Nanobody changes against an NTF2-related export protein

The target was an NTF2-related export protein from Chelicerata, or possibly one domain of it.

Target sequence: MTDKRSKVDLSGQSGIDFSKLFYETMDKKRHLVSNLYLDTATLVWNGNPYQGKENISKFYETLPVSSTDIRSVDAQPILDEYVQGQTTVLVSVSGIVKFTGRSSTLYSESFLLTAQQGSSGNVWKIVSDCFRFHETLS

Starting nanobody: QVQLQESGGGLVQPGGSLRLSCAASGSTSSIGSGGWYRQVPGKERELVATIYEDYPPYFADSARGRFTISRGNAKNTVYLQMNNLKPEDTAVYYCWSVGRSRDFRPTWGQGTQVTVSS

Structure prediction before any mutation:
């Protein structure tokens, strides 16, 4: 038997691992973060849409340096009937992000991930991404 | 409508210098961060330099040591000083800026041609 996780179990751990990789890349290797996206991926970032990996990359390069503290990660597989048999995971993240020049801010981010078969196993790519700052209540 | 206006491009010999300017037109907002990318037609763009408010500037490896980036006193203008220019620096240079809006929505310039050839 290959050392693979069940589809359900793999969703949870893959979501956590992907989130850690994403924010480490975003915070420390910003120029590489777009490689985590499909060419056709979409991003909605605080209500602003960016269509395609190229536009997402261009936007991310304009963001200040960031430091991210992940507070929660939840992941769930999407049933095959809704995604035409593709291995697909919805990942929901909440945390705190500090962009230089700005106050620390609560955020949430949702990734729709798909697995691509590589020569060394699954490679996760972002299909859709939605990022939102939250208001701080006083 | 806010627009960025690049200027200072042109033709220069290898080893020469150019200073690019990027000025916000019709804007009263300070530039929070800004920068330059360059692109040769048919090739991927390259982020050249970024200036931040409270953090050291970023430079691409191809630019480090030869280029500097700064803001004008009024903080509505970003400058890219390019020294010791090489033929491989030939490209259209585009500036961008981000104000202080919560959504970090960037504004991009129209581009200015830099050509380095003998």
């Amino acid at each position: 038997m290959t050392d693979k996780r069940s589809k359900v179990d793999l969703s949870g751990q893959s979501g956590i691992d992907f989130s850690k990789l994403f924010y480490e890349t975003m915070d420390k290797k910003r120029h590489l973060v777009s490689n985590l996206y499909l060419d056709t991926a979409t991003l909605v970032w605080n209500g602003n849409p960016y269509q395609g990996k190229e536009n997402i990359s261009k936007f991310y390069e304009t963001l200040p340096v960031s430091s991210t503290d992940i507070r929660s990660v939840d992941a769930q597989p999407i049933l095959d009937e809704y995604v035409q048999g593709q291995t697909t995971v919805l990942v929901s993240v909440s945390g705190i992000v500090k962009f230089t020049g700005r106050s620390s801010t609560l955020y949430s981010e949702s990734f729709l991930l798909t697995a691509q078969q590589g020569s060394s196993g699954n490679v996760w790519k972002i299909v859709s991404d939605c990022f939102r700052f939250h208001e701080t209540l006083s | 409508q806010v627009q960025l206006q690049e200027s200072g491009g042109g033709l220069v010999q290898p080893g020469g210098s150019l200073r690019l300017s990027c000025a916000a037109s019709g804007s009263t907002s300070s530039i929070g961060s800004g920068g330059w990318y360059r692109q040769v037609p048919g090739k991927e763009r390259e982020l050249v330099a970024t200036i931040y408010e409270d953090y050291p500037p970023y430079f691409a490896d191809s630019a480090r040591g030869r280029f500097t980036i700064s803001r004008g006193n009024a903080k509505n203008t970003v400058y890219l000083q390019m020294n010791n220019l090489k033929p491989e620096d030939t490209a259209v240079y585009y500036c961008w800026s981000v104000g202080r809006s919560r959504d970090f929505r960037p504004t991009w310039g129209q581009g200015t041609q830099v050509t380095v050839s003998s």

The site included a helical stretch of the target (K58, F59, E61, T62), strand residues such as W45, N48, F99 and F133, and loops spanning L63 to V65 and T100 to R102. The nanobody's framework lay against the helix, CDR2 met the loops, and CDR3 reached all three regions. Numbering is sequential along each chain and follows no antibody scheme. All complexes were modelled and all binding outcomes predicted, with nothing measured. Each mutant was compared with the reference, the best design up to that point, beginning with the starting nanobody.

1. The change was Y to M at position 55 in CDR2, where tyrosine rested against target V65 and T100. It was predicted to weaken binding greatly. No reliable pose emerged, so new contacts could not be assigned. A flexible methionine may have been a poor substitute for the flat, hydroxyl-bearing ring.

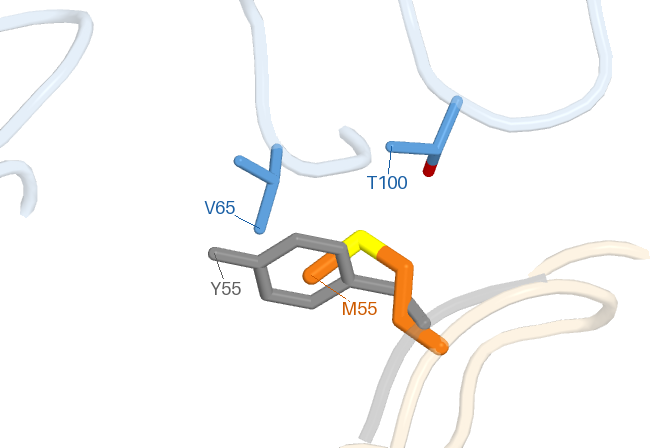
Y to M at position 55, overlaid on the earlier design's pose, with the old side chain gray, the new one orange, and target V65 and T100 blue. Only one of the repeated predictions is pictured each time, with dashes for its possible hydrogen bonds; the text follows the consensus of the predictions, so the two can differ.

2. Y to F at position 55 kept the ring that touched target V65 and T100 and removed only its hydroxyl. Predicted binding was much weaker, and the nanobody's placement became uncertain. This suggested that an aromatic ring alone was insufficient here.

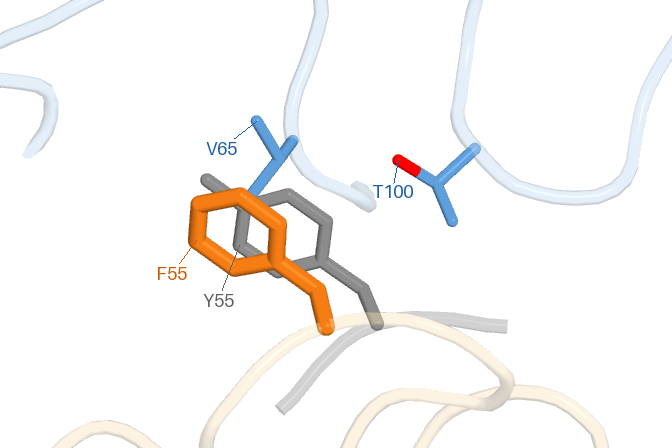
Y to F at position 55, beside target V65 and T100.

3. Y to F at position 52 took the hydroxyl from another CDR2 tyrosine, which lay against target P64 and V65. The change was predicted to weaken binding sharply. Without a dependable model of the complex, a role for the hydroxyl could only be inferred.

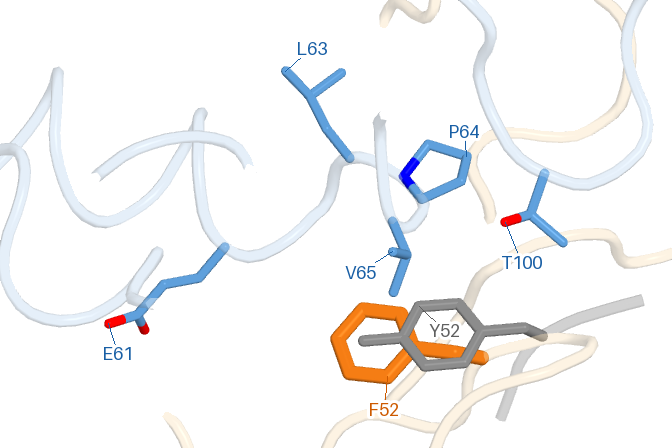
Y to F at position 52, with target E61, L63, P64, V65 and T100.

4. Y to L at position 52 put a branched aliphatic side chain in place of the ring on target P64 and V65. Binding was predicted to be far weaker, and no clear pose was found. Hydrophobic character alone apparently could not replace tyrosine.

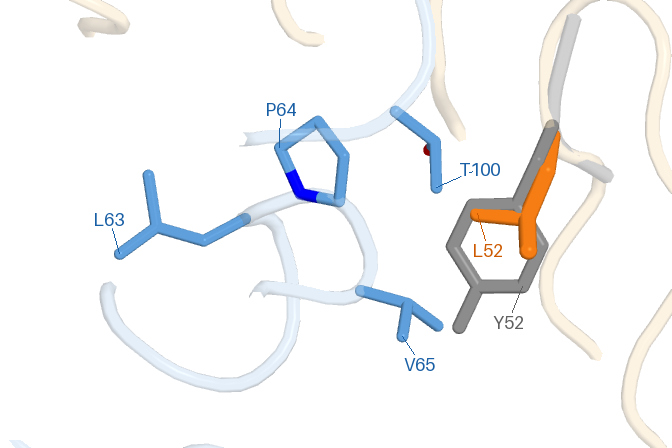
Y to L at position 52, overlaid on the earlier pose near target L63, P64, V65 and T100.

5. G to R at position 99 added a long, positive side chain where the CDR3 backbone hydrogen-bonded to target R102. This was predicted to weaken binding greatly. The mutant could not be placed reliably. Added bulk, charge repulsion or the loss of glycine's backbone freedom might have contributed.

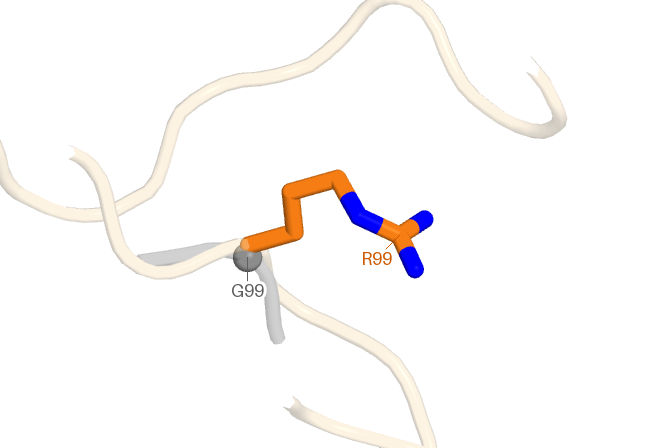
G to R at position 99, overlaid on the earlier pose.

6. P to M at position 106 replaced the CDR3 proline nestled against target F59 and T62. The prediction was for much weaker binding, with no trustworthy pose. Proline restricts the backbone, and methionine may have left the loop less well organized.

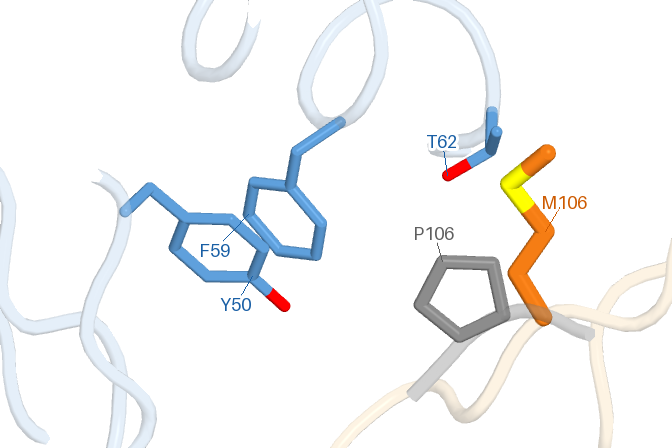
P to M at position 106, with target Y50, F59 and T62.

7. P to V at position 106 offered target F59 and T62 a side chain closer in size to the proline they had touched. It too was predicted to weaken binding severely. The complex was again uncertain, suggesting that compactness did not make up for the missing ring.

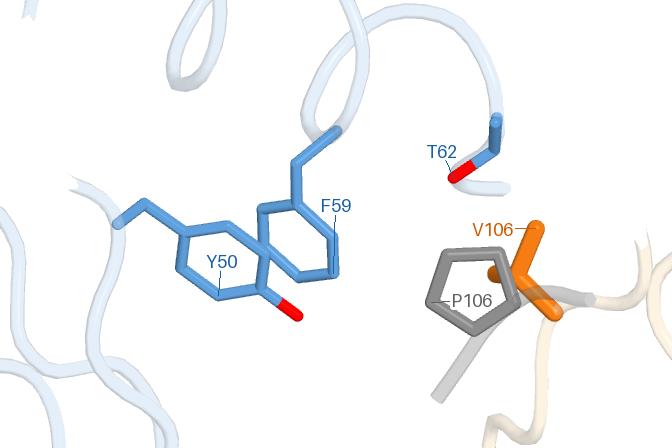
P to V at position 106, with target Y50, F59 and T62.

8. R to K at position 105 kept the positive charge of a CDR3 residue that hydrogen-bonded to target N48. The change was predicted to strengthen binding, and this mutant became the reference. Binder K105 only grazed target N48 and Y50, so the contacts did not explain the gain. The smaller lysine may have been easier to accommodate.

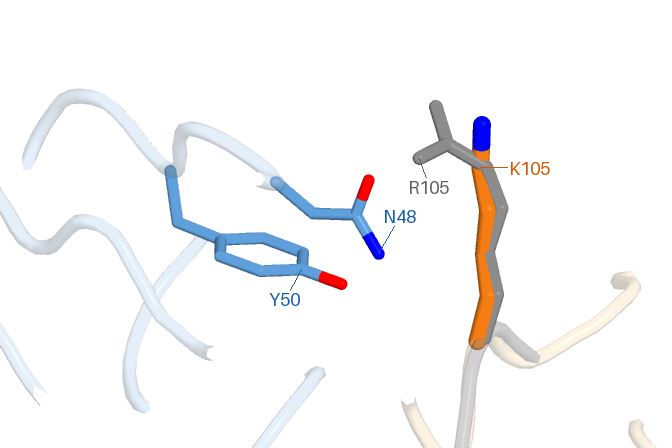
R to K at position 105, near target N48 and Y50.

9. With binder K105 carried forward, G to A at position 99 added a methyl group to the residue whose backbone bonded to target R102. Predicted binding weakened. Alanine made no consistent target contact, and binder Y52, V98 and R102 lost their packing against target V65, T62 and F133, respectively. Together with the arginine result, this suggested that the loop depended on glycine's small size or flexibility.

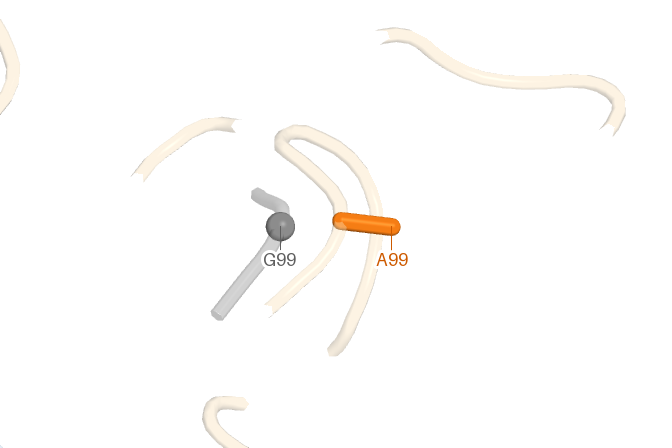
G to A at position 99 in close-up.

10. P to W at position 106 introduced a large aromatic group where proline met target F59 and T62. It was predicted to weaken binding greatly and gave no credible pose. Methionine, valine and tryptophan had fared alike despite their different sizes, pointing to a need for proline's geometry.

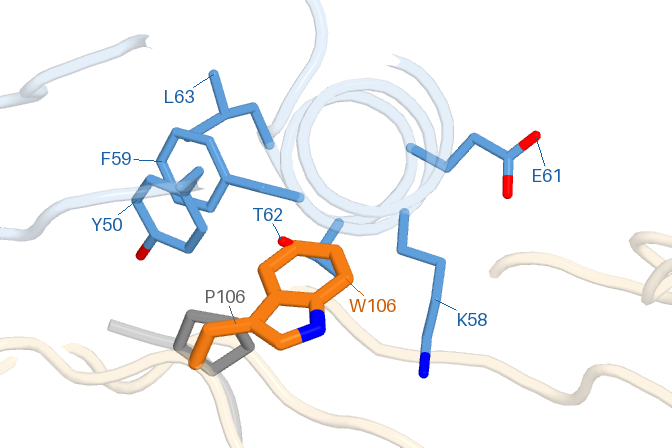
P to W at position 106, overlaid on the earlier pose among target residues including Y50, F59 and T62.

11. W to T at position 96 shrank a residue at the base of CDR3 that leaned on target T62. Binding was predicted to weaken drastically, and the arrangement of the complex was unresolved. The indole may have both covered the helix and supported the binder's own loop.

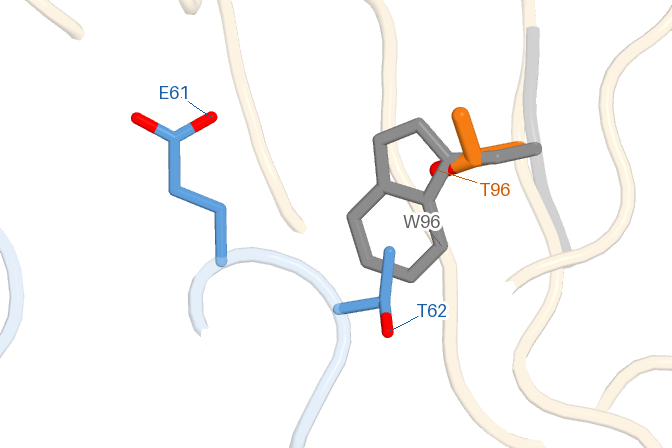
W to T at position 96, overlaid on the earlier pose beside target E61 and T62.

12. R to W at position 100 removed a CDR3 positive charge that sat near the likewise positive target R102. This was predicted to weaken binding. Tryptophan found no lasting contact with the target. Binder Y37 gained a hydrogen bond to target E61, but binder R45 lost its salt bridge to target E54, and binder E44 came close to that same negative residue. These shifts may have outweighed any relief from repulsion.

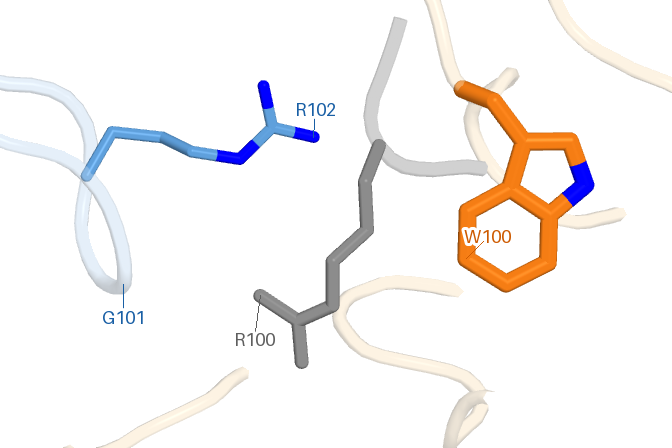
R to W at position 100, with target G101 and R102.

13. Y to F at position 55, the tyrosine against target V65 and T100, was repeated on the reference carrying K105. Predicted binding was again far weaker. This time phenylalanine kept both contacts, while binder R45 lost its salt bridge to target E61. The local packing did not explain why the hydroxyl seemed to matter.

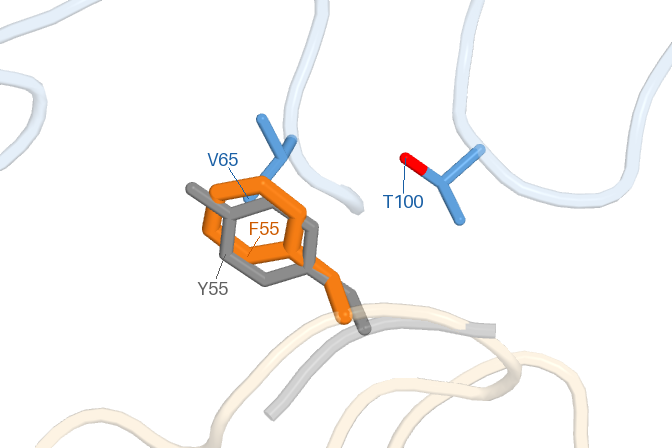
Y to F at position 55, shown with target V65 and T100.

14. F to Y at position 104 added a hydroxyl to the CDR3 ring seated among target W45, L63, P64, F99, R102 and F133. It was predicted to strengthen binding, and the mutant became the new reference. Tyrosine kept all those contacts, although binder R45 lost its salt bridges to target E54 and E61 and its hydrogen bond to target S57, and sat near the like charge of target K58. The hydroxyl may have suited a partly polar pocket edge, but no new hydrogen bond appeared to account for the gain.

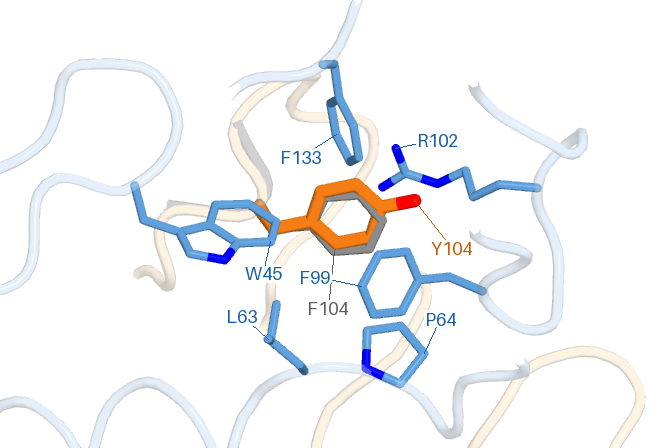
F to Y at position 104, among target W45, L63, P64, F99, R102 and F133.

15. On the reference carrying Y104 and K105, D to E at position 103 lengthened the CDR3 side chain that hydrogen-bonded to target N48. The change was predicted to weaken binding greatly. Glutamate lost that bond and only brushed target W45, probably because the extra methylene displaced its carboxylate. Binder R45 recovered its bonds to target E54, S57 and E61 and lost its like-charge approach to target K58, but this did not compensate.

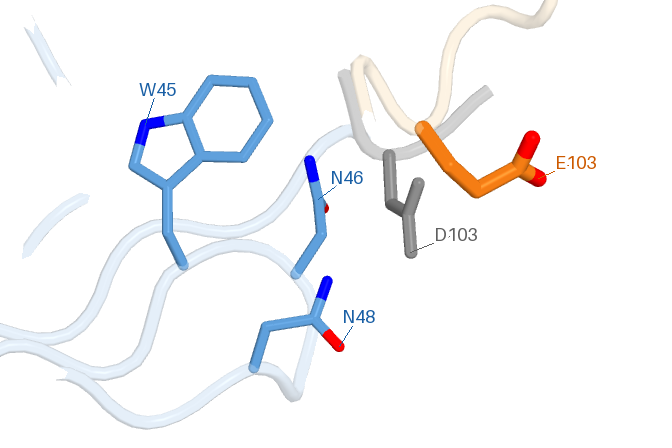
D to E at position 103, with target W45, N46 and N48.

16. Y to T at position 52 replaced the ring on target P64 and V65 with a short side chain bearing a hydroxyl. Much weaker binding was predicted, with no settled pose. Alongside phenylalanine and leucine, this result suggested that the position needed ring and hydroxyl together.

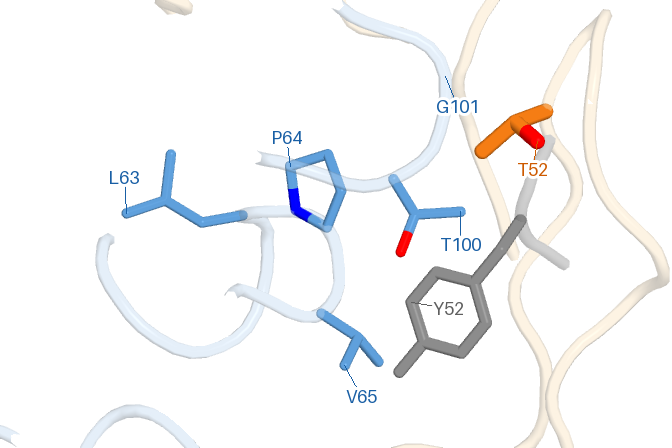
Y to T at position 52, near target L63, P64, V65, T100 and G101.

The best design was mutant 14, which combined R to K at position 105 with F to Y at position 104. It was predicted to bind far more strongly than the starting nanobody, and its interface was modelled with confidence.

Final nanobody: QVQLQESGGGLVQPGGSLRLSCAASGSTSSIGSGGWYRQVPGKERELVATIYEDYPPYFADSARGRFTISRGNAKNTVYLQMNNLKPEDTAVYYCWSVGRSRDYKPTWGQGTQVTVSS

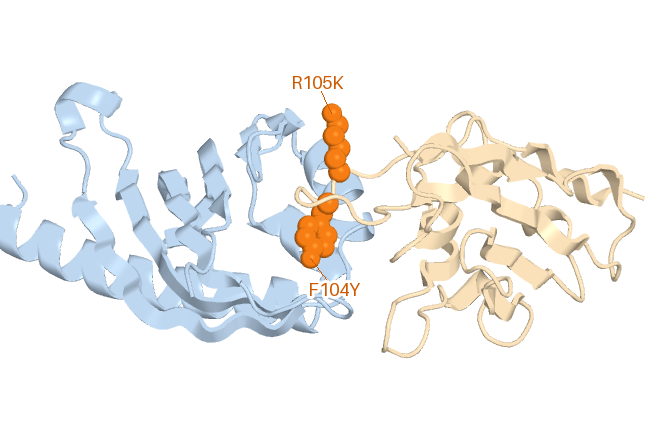
The final complex, with the target pale blue, the binder pale orange, and the changed side chains Y104 and K105 as orange spheres.

Against this target, the predictions favored an aromatic residue at binder position 104, tyrosine over phenylalanine, in the pocket around target W45, F99 and F133. Elsewhere in CDR3 they favored a short aspartate at 103 for target N48, glycine at 99 for the backbone bond to target R102, and tryptophan at 96 and proline at 106 against the helix. Lysine was preferred to arginine at 105, and arginine to tryptophan at 100. In CDR2 they favored tyrosines at 52 and 55 over target P64, V65 and T100. Framework L47 and W108 also packed against the helix but were not varied, while the salt bridges of binder R45 appeared dispensable. The changes to avoid were removing either CDR2 hydroxyl, shrinking binder W96, adding a side chain at 99, lengthening the acid at 103 and replacing the proline at 106.